How does a protein grip a surface that is partly oily and partly charged? At this site, exposed strands display aromatic and aliphatic side chains among polar ones, with charged loops and helices nearby. A binder has to cover the nonpolar patches while compensating any polar group it strips of water.

Our target is an acetyl-CoA carboxylase from Lactobacillaceae, possibly a single domain of it: MKNDADTIIERIEPLFKRVPRTMYHIQCVNNKYDQVYNFFFITQPQHKRPHSIPLHSVHTYDLGYLETVIKAIKQRTQLSIEFTGFMGQRWPVAQKEIQFKKRWDED

We start from this nanobody: QVQLVESGGGLVQAGGSLRLSCVVSGSVSNIESMGWYRQAPGKQRELVAAIFDDGDTLYVDSVKGRFTISKDNAKKTVYLQMNSLKPEDTADYFCNLLYYRGTTRTVWGQGTQVTVSS

The two are predicted to dock like this:
Amino acid sequence: MKNDADTIIERIEPLFKRVPRTMYHIQCVNNKYDQVYNFFFITQPQHKRPHSIPLHSVHTYDLGYLETVIKAIKQRTQLSIEFTGFMGQRWPVAQKEIQFKKRWDED
Amino acid sequence: QVQLVESGGGLVQAGGSLRLSCVVSGSVSNIESMGWYRQAPGKQRELVAAIFDDGDTLYVDSVKGRFTISKDNAKKTVYLQMNSLKPEDTADYFCNLLYYRGTTRTVWGQGTQVTVSS
Repeated sequence: MKNDADTIIERIEPLFKRVPRTMYHIQCVNNKYDQVYNFFFITQPQHKRPHSIPLHSVHTYDLGYLETVIKAIKQRTQLSIEFTGFMGQRWPVAQKEIQFKKRWDED
Repeated sequence: QVQLVESGGGLVQAGGSLRLSCVVSGSVSNIESMGWYRQAPGKQRELVAAIFDDGDTLYVDSVKGRFTISKDNAKKTVYLQMNSLKPEDTADYFCNLLYYRGTTRTVWGQGTQVTVSS
């Protein structure tokens, strides 16, 4: 049985086509209503709307566990991860705020 | 409550065709996409085809030219026309819906079995 990170990486492979002028990233959505973390693959060709493709749902609704999944994913892909619905939360181990900084501030 | 009901699966010989249907029941707005996924025994569920609210479509390489996804917005139905079927297409086929209601939500159907005999 594959774990959550393995499942996400395996499902990205057939979708990541590296088409020119197309942006790709992973989105992790904190669905507070259903208490689940949903992962999507986002593809956006230049001048087009982004498309979301569901990858996986992490039903272990614990931020510490999610942090382990995120670390495992980042070790296996260079795709960036956008976090939605995490305002005001911090990674328990890293002690860093999740998605609170503007992206241009980080560079 | 939003539900998805698939139909159209069955047993077919290699080279044959099937048309899967997926009906959205319940009140739903702000649909972002619908798609078809499949899961063969012992394997992970994988994307087959998706259709987005802007009309764009996506197919995995193994089905391009053989499968066609389409929708009928009035009937809240998505279809998968499956032509030139191969034994390796044998799987449970699941409909998927993405929509926005306070957050992006996903809904899955219960699946319809497609079996392709050689």

Every structure and every effect on binding here comes from computation, not measurement. Numbering is sequential along each chain, with no antibody scheme applied. Each variant is built on the best design so far, the reference, and compared with it.

In the starting model, the binder's CDR2 loop lies against target Lys48, Arg49, His51 and Ile53. CDR3 covers target Asn31, Tyr33, Phe40, Ser52 and Pro54, and the framework adds contacts of its own.

## Variant 1: position 52

We begin in CDR2 with p.Phe52Ile, and predicted binding is weaker. The binder's phenylalanine packs against target His51 and Ile53, whereas isoleucine reaches only His51. Both are hydrophobic, so the difference may be one of shape: a flat ring spans two neighbours more easily than a short, branched chain.

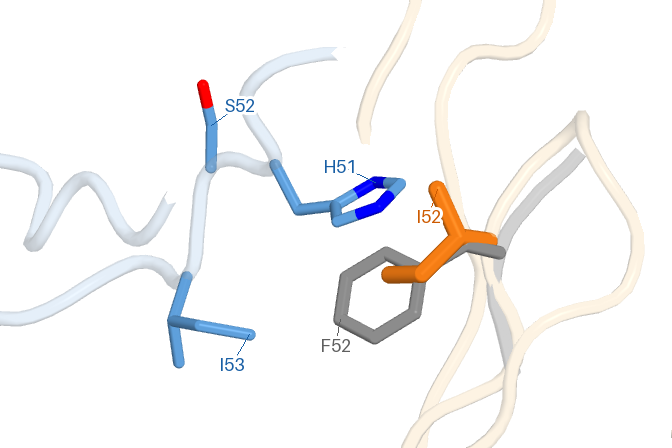
p.Phe52Ile beside target His51, Ser52 and Ile53, with the old side chain gray, the new one orange and target residues blue. Dashes in these pictures mark polar contacts in a single prediction; a bond that most other predictions lack is treated as absent in the text.

## Variant 2: positions 52 and 105

The pair p.Phe52Ile/p.Arg105Asn ranks far worse. The reference has Phe52 on target His51 and Ile53, and CDR3 Arg105 on target Tyr33; the variant cannot be placed reliably. Since isoleucine alone is less damaging, shortening the arginine probably adds to the loss, though we never see that mutation by itself.

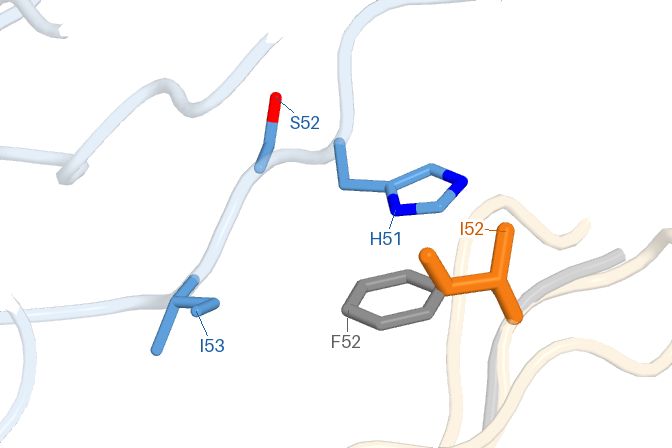
p.Phe52Ile near target His51, Ser52 and Ile53, with the variant superposed on the earlier pose.

## Variant 3: position 52

With p.Phe52Ser, predicted binding is essentially unchanged. Serine gives up the ring's packing and only grazes target Ile53, but the nanobody also adopts a different pose. We are therefore comparing two arrangements, and cannot conclude that the ring is dispensable in the original one. The reference keeps phenylalanine.

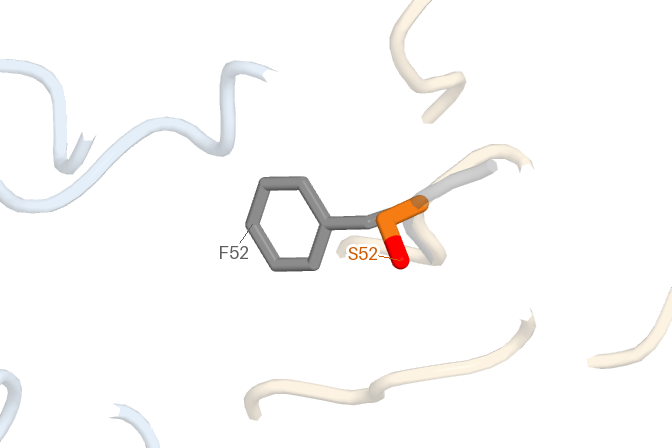
p.Phe52Ser, with the old binder superposed on the new pose and no target residue near enough to draw.

## Variant 4: position 98

Moving to CDR3, p.Leu98His is predicted to weaken binding greatly. Like leucine, histidine packs on target Phe40, Ser52 and Pro54, and it even adds a hydrogen bond to the Ser52 backbone. However, framework Tyr37 loses its contact with target Pro54. One hydrogen bond may not repay burying a polar ring in a largely nonpolar patch and disturbing a neighbour.

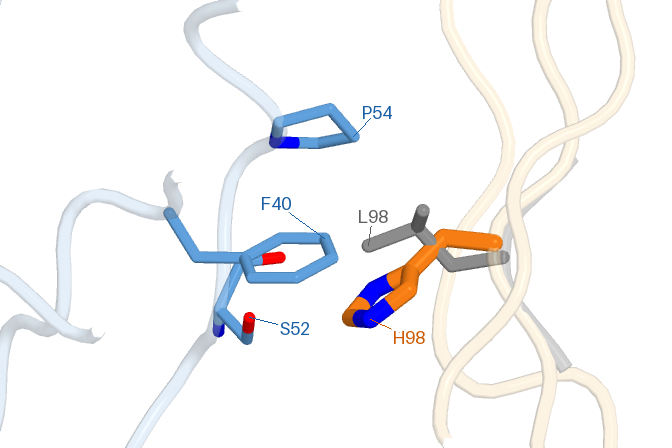
p.Leu98His with target Phe40, Ser52 and Pro54.

## Variant 5: position 33

In CDR1 we have p.Ser33Ile, which ranks much worse. The binder's serine just brushes target Ser52, and with isoleucine no dependable pose emerges. Perhaps there is no room for a larger, branched side chain. A light contact need not mean a cavity waiting to be filled.

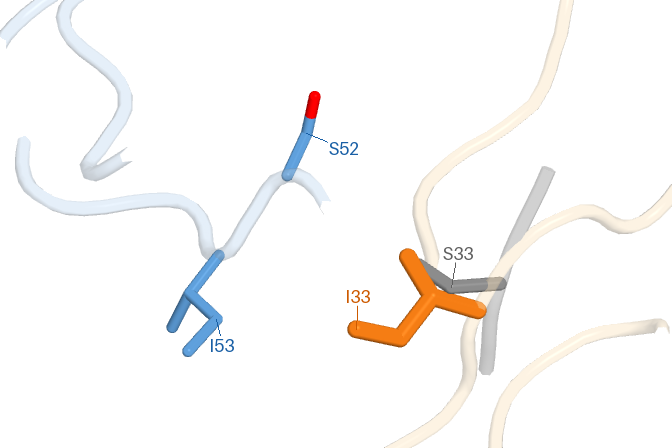
p.Ser33Ile near target Ser52 and Ile53.

## Variant 6: position 103

With the CDR3 mutation p.Thr103His, the modelled interface deteriorates. Threonine rests against target Asn31 and Tyr33. Histidine keeps Asn31 and picks up Val29, but leaves Tyr33. That looks like a poor exchange, suggesting that the ring fits here less snugly than a compact side chain.

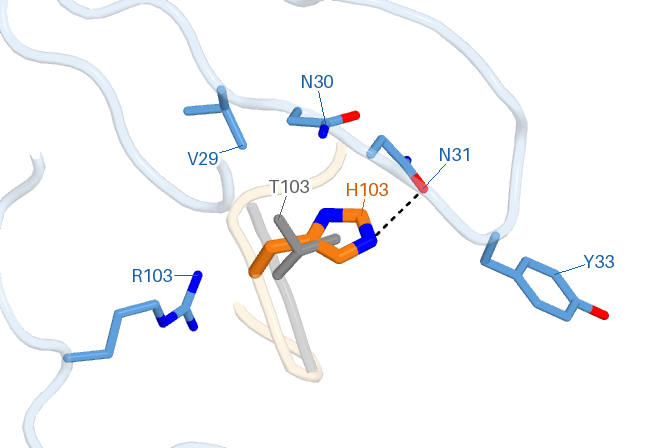
p.Thr103His among target Val29, Asn31 and Tyr33.

## Variant 7: position 52

For p.Phe52Met, predicted binding is much weaker. Phenylalanine's packing on target His51 and Ile53 gives way to a complex with no well-defined pose. Methionine is sizeable and nonpolar, but flexible. Taken with isoleucine, it suggests that hydrophobicity alone cannot replace the ring, although serine shows that another pose can do without it.

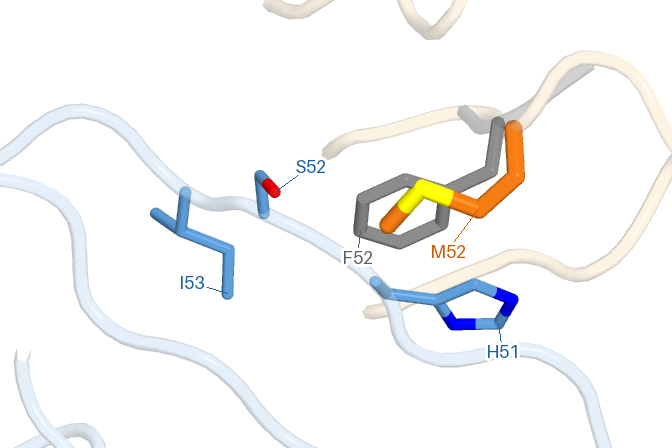
p.Phe52Met near target His51, Ser52 and Ile53.

## Variant 8: position 56

The CDR2 mutation p.Asp56Asn ranks about level with the reference and is not kept. Aspartate forms a salt bridge with target Lys48 and packs on His51; asparagine, similar in shape but neutral, retains only the packing. The bridge seems to contribute little, as often happens when water competes for both charges.

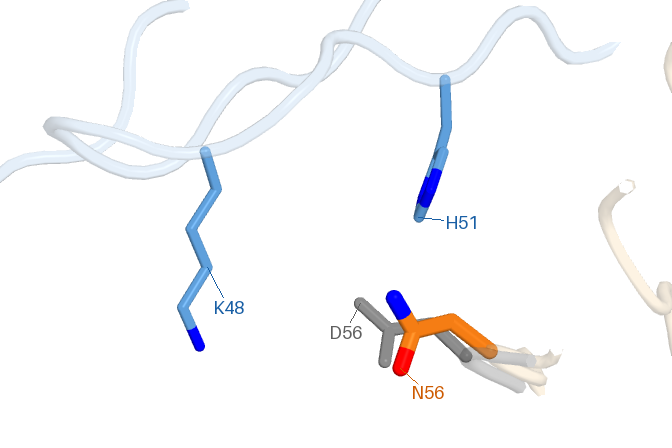
p.Asp56Asn with target Lys48 and His51.

## Variant 9: position 54

Also in CDR2, p.Asp54Ile is predicted to strengthen binding. Aspartate packs on target His51 and hydrogen-bonds to it. Isoleucine instead lies against target Arg49, whose side chain offers a nonpolar stretch as well as a charge.

The surroundings adjust too. Binder Asp56 trades packing on His51 for a hydrogen bond to it, Tyr37 gains target Ile53, and Gln44 packs on target Arg11. Meanwhile, binder Arg45 loses a backbone hydrogen bond with Arg11, and Thr106 leaves target Phe40. The benefit may come from this wider resettling. Ile54 enters the reference.

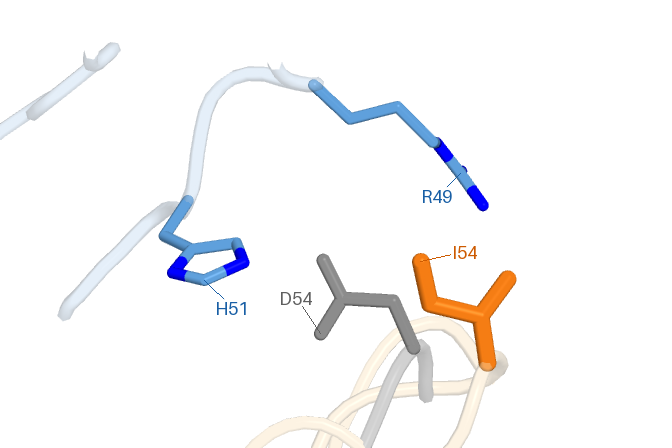
p.Asp54Ile with target Arg49 and His51.

## Variant 10: position 58

Next comes p.Leu58Val in CDR2, and the modelled interface improves. By now leucine makes only glancing contact with target His51 and Ile53, and valine does the same, so local packing does not explain the gain. Farther away, binder Arg105 forms a salt bridge with target Asp34, possibly through a small shift in seating. We carry Val58 forward alongside Ile54.

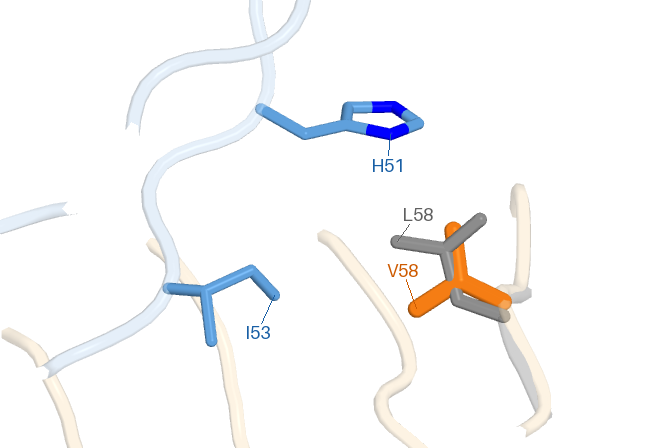
p.Leu58Val near target His51 and Ile53.

## Variant 11: position 103

With p.Thr103Ser, predicted binding is far weaker. Threonine's packing on target Asn31 and Tyr33 dwindles to faint contact with Val29 and Asn31. The salt bridge from binder Arg105 to target Asp34 disappears, as does the packing of binder Arg45 on target Arg11. Serine keeps the hydroxyl and lacks only a methyl group, so that methyl probably helps seat the loop.

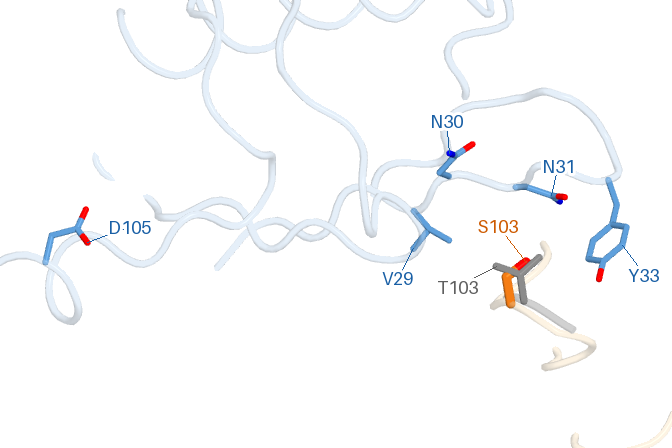
p.Thr103Ser among target Val29, Asn31 and Tyr33.

## Variant 12: position 56

The mutation p.Asp56His ranks far worse. In the current reference, aspartate hydrogen-bonds to target His51; with histidine, the model finds no convincing placement. Asparagine was tolerated, so size or geometry may matter more than charge, though that comparison predates the mutations at 54 and 58.

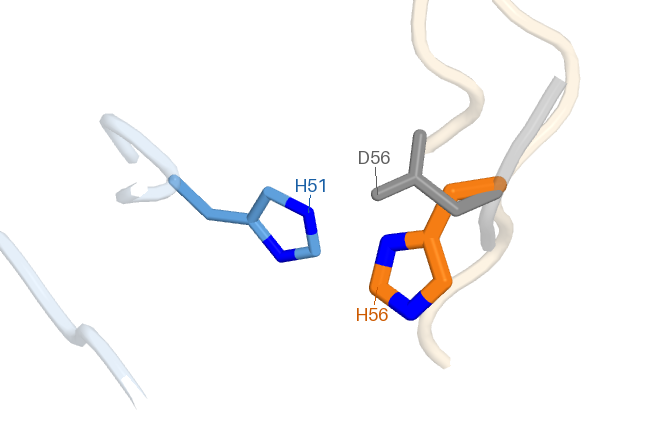
p.Asp56His beside target His51, with the variant superposed on the earlier pose.

## Variant 13: positions 102 and 104

With p.Gly102Tyr/p.Thr104Trp in CDR3, the modelled interface deteriorates sharply. Tyrosine packs on target Tyr33, which glycine only skims. Tryptophan, however, replaces threonine's packing on target Phe40 with marginal contacts to Asn31, Asn38 and Phe40.

Binder Thr106 gains target Phe40 and Pro54, but the framework suffers: Tyr37 loses target Ile53 and Pro54, and Arg45 loses target Arg11. The added bulk may lever the binder out of place, although we cannot assign this to either mutation alone.

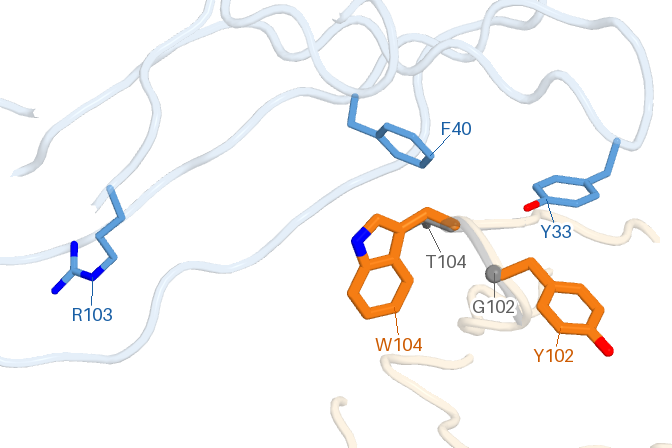
p.Gly102Tyr/p.Thr104Trp with target Tyr33, Phe40 and Arg103.

## Variant 14: position 104

For p.Thr104Met, predicted binding stays about the same. Threonine and methionine both pack on target Phe40. The position apparently accepts a longer, flexible chain, but the extra length finds no new packing partner. Threonine stays in the reference.

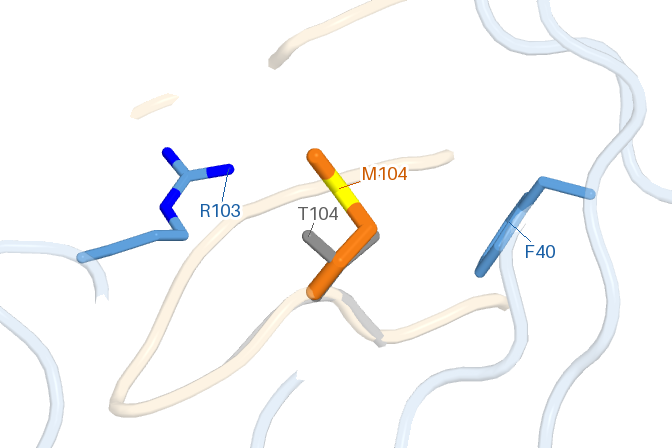
p.Thr104Met with target Phe40 and Arg103.

## Variant 15: position 103

The mutation p.Thr103Trp is predicted to weaken binding severely. Where threonine sits against target Asn31 and Tyr33, tryptophan leaves us without a trustworthy pose. With histidine and serine also faring poorly, we can infer a narrow size window: rings seem too large and serine too small.

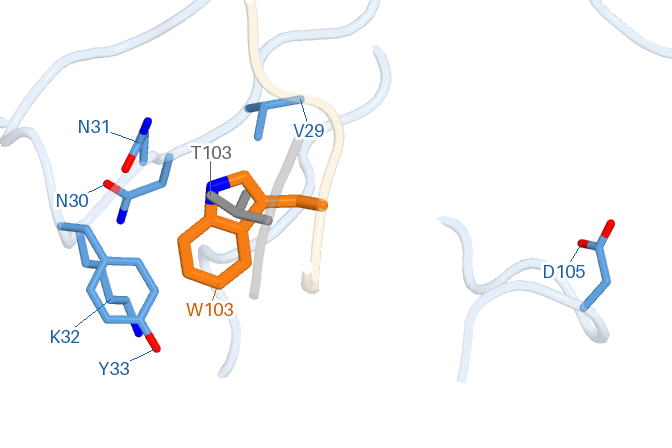
p.Thr103Trp among target Val29, Asn31 and Tyr33.

## Variant 16: positions 98 and 103

With p.Leu98Val/p.Thr103Val, predicted binding is stronger. At 98, valine keeps leucine's contacts with target Phe40 and Pro54 but releases Ser52. At 103, it keeps target Asn31 and Tyr33 and adds Val29. Binder Thr106 returns to Phe40, while Arg105 loses its salt bridge with target Asp34.

Valine has threonine's shape with a methyl in place of the hydroxyl, which plausibly suits this spot. Neither mutation is tested alone, so the credit belongs to the pair, and both are kept.

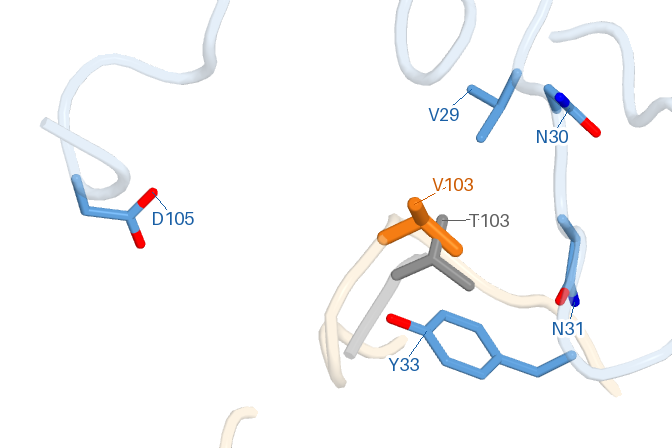
p.Thr103Val among target Val29, Asn31 and Tyr33.

## What the target asks for

The best design carries p.Asp54Ile/p.Leu58Val/p.Leu98Val/p.Thr103Val and ranks far better than the start, with a confidently modelled interface: QVQLVESGGGLVQAGGSLRLSCVVSGSVSNIESMGWYRQAPGKQRELVAAIFDIGDTVYVDSVKGRFTISKDNAKKTVYLQMNSLKPEDTADYFCNLVYYRGVTRTVWGQGTQVTVSS

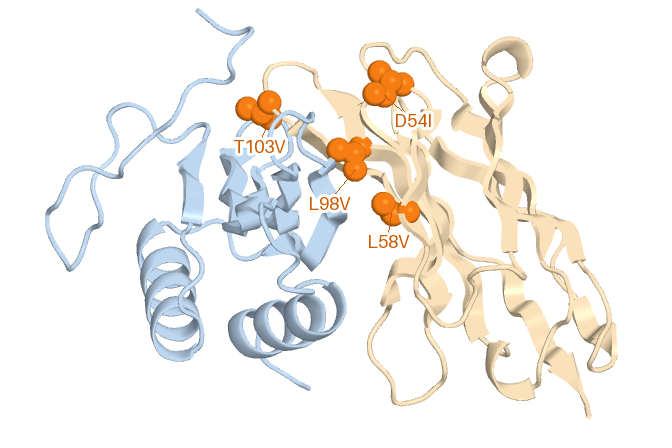
The final complex, with the target pale blue, the binder pale orange and side chains that differ from the start as orange spheres.

The predictions favor compact side chains on the target's strands. Binder Val98 covers target Phe40 and Pro54, while Val103 meets Val29, Asn31 and Tyr33. Binder Thr104 and Thr106 also rest on Phe40, and Arg105 on Tyr33. In CDR2, they favor keeping Phe52 and a small polar residue at 56 against target His51, with isoleucine at 54 and valine at 58.

The framework takes part as well: Tyr37 packs on target Ile53 and Pro54, Trp108 on Pro54, and Leu47 on Leu15. Polar contacts complete the model, with binder Glu32 pairing with target Arg103, Asp61 with target Lys17, and Tyr100 hydrogen-bonding to target Glu106. None of these binder positions is probed by mutation.

The predictions argue against isoleucine at binder position 33, isoleucine or methionine at 52, histidine at 56 or 98, rings or serine at 103, and paired aromatics at 102 and 104. Overall, they favor a close fit of modest side chains over added bulk or the preservation of every salt bridge.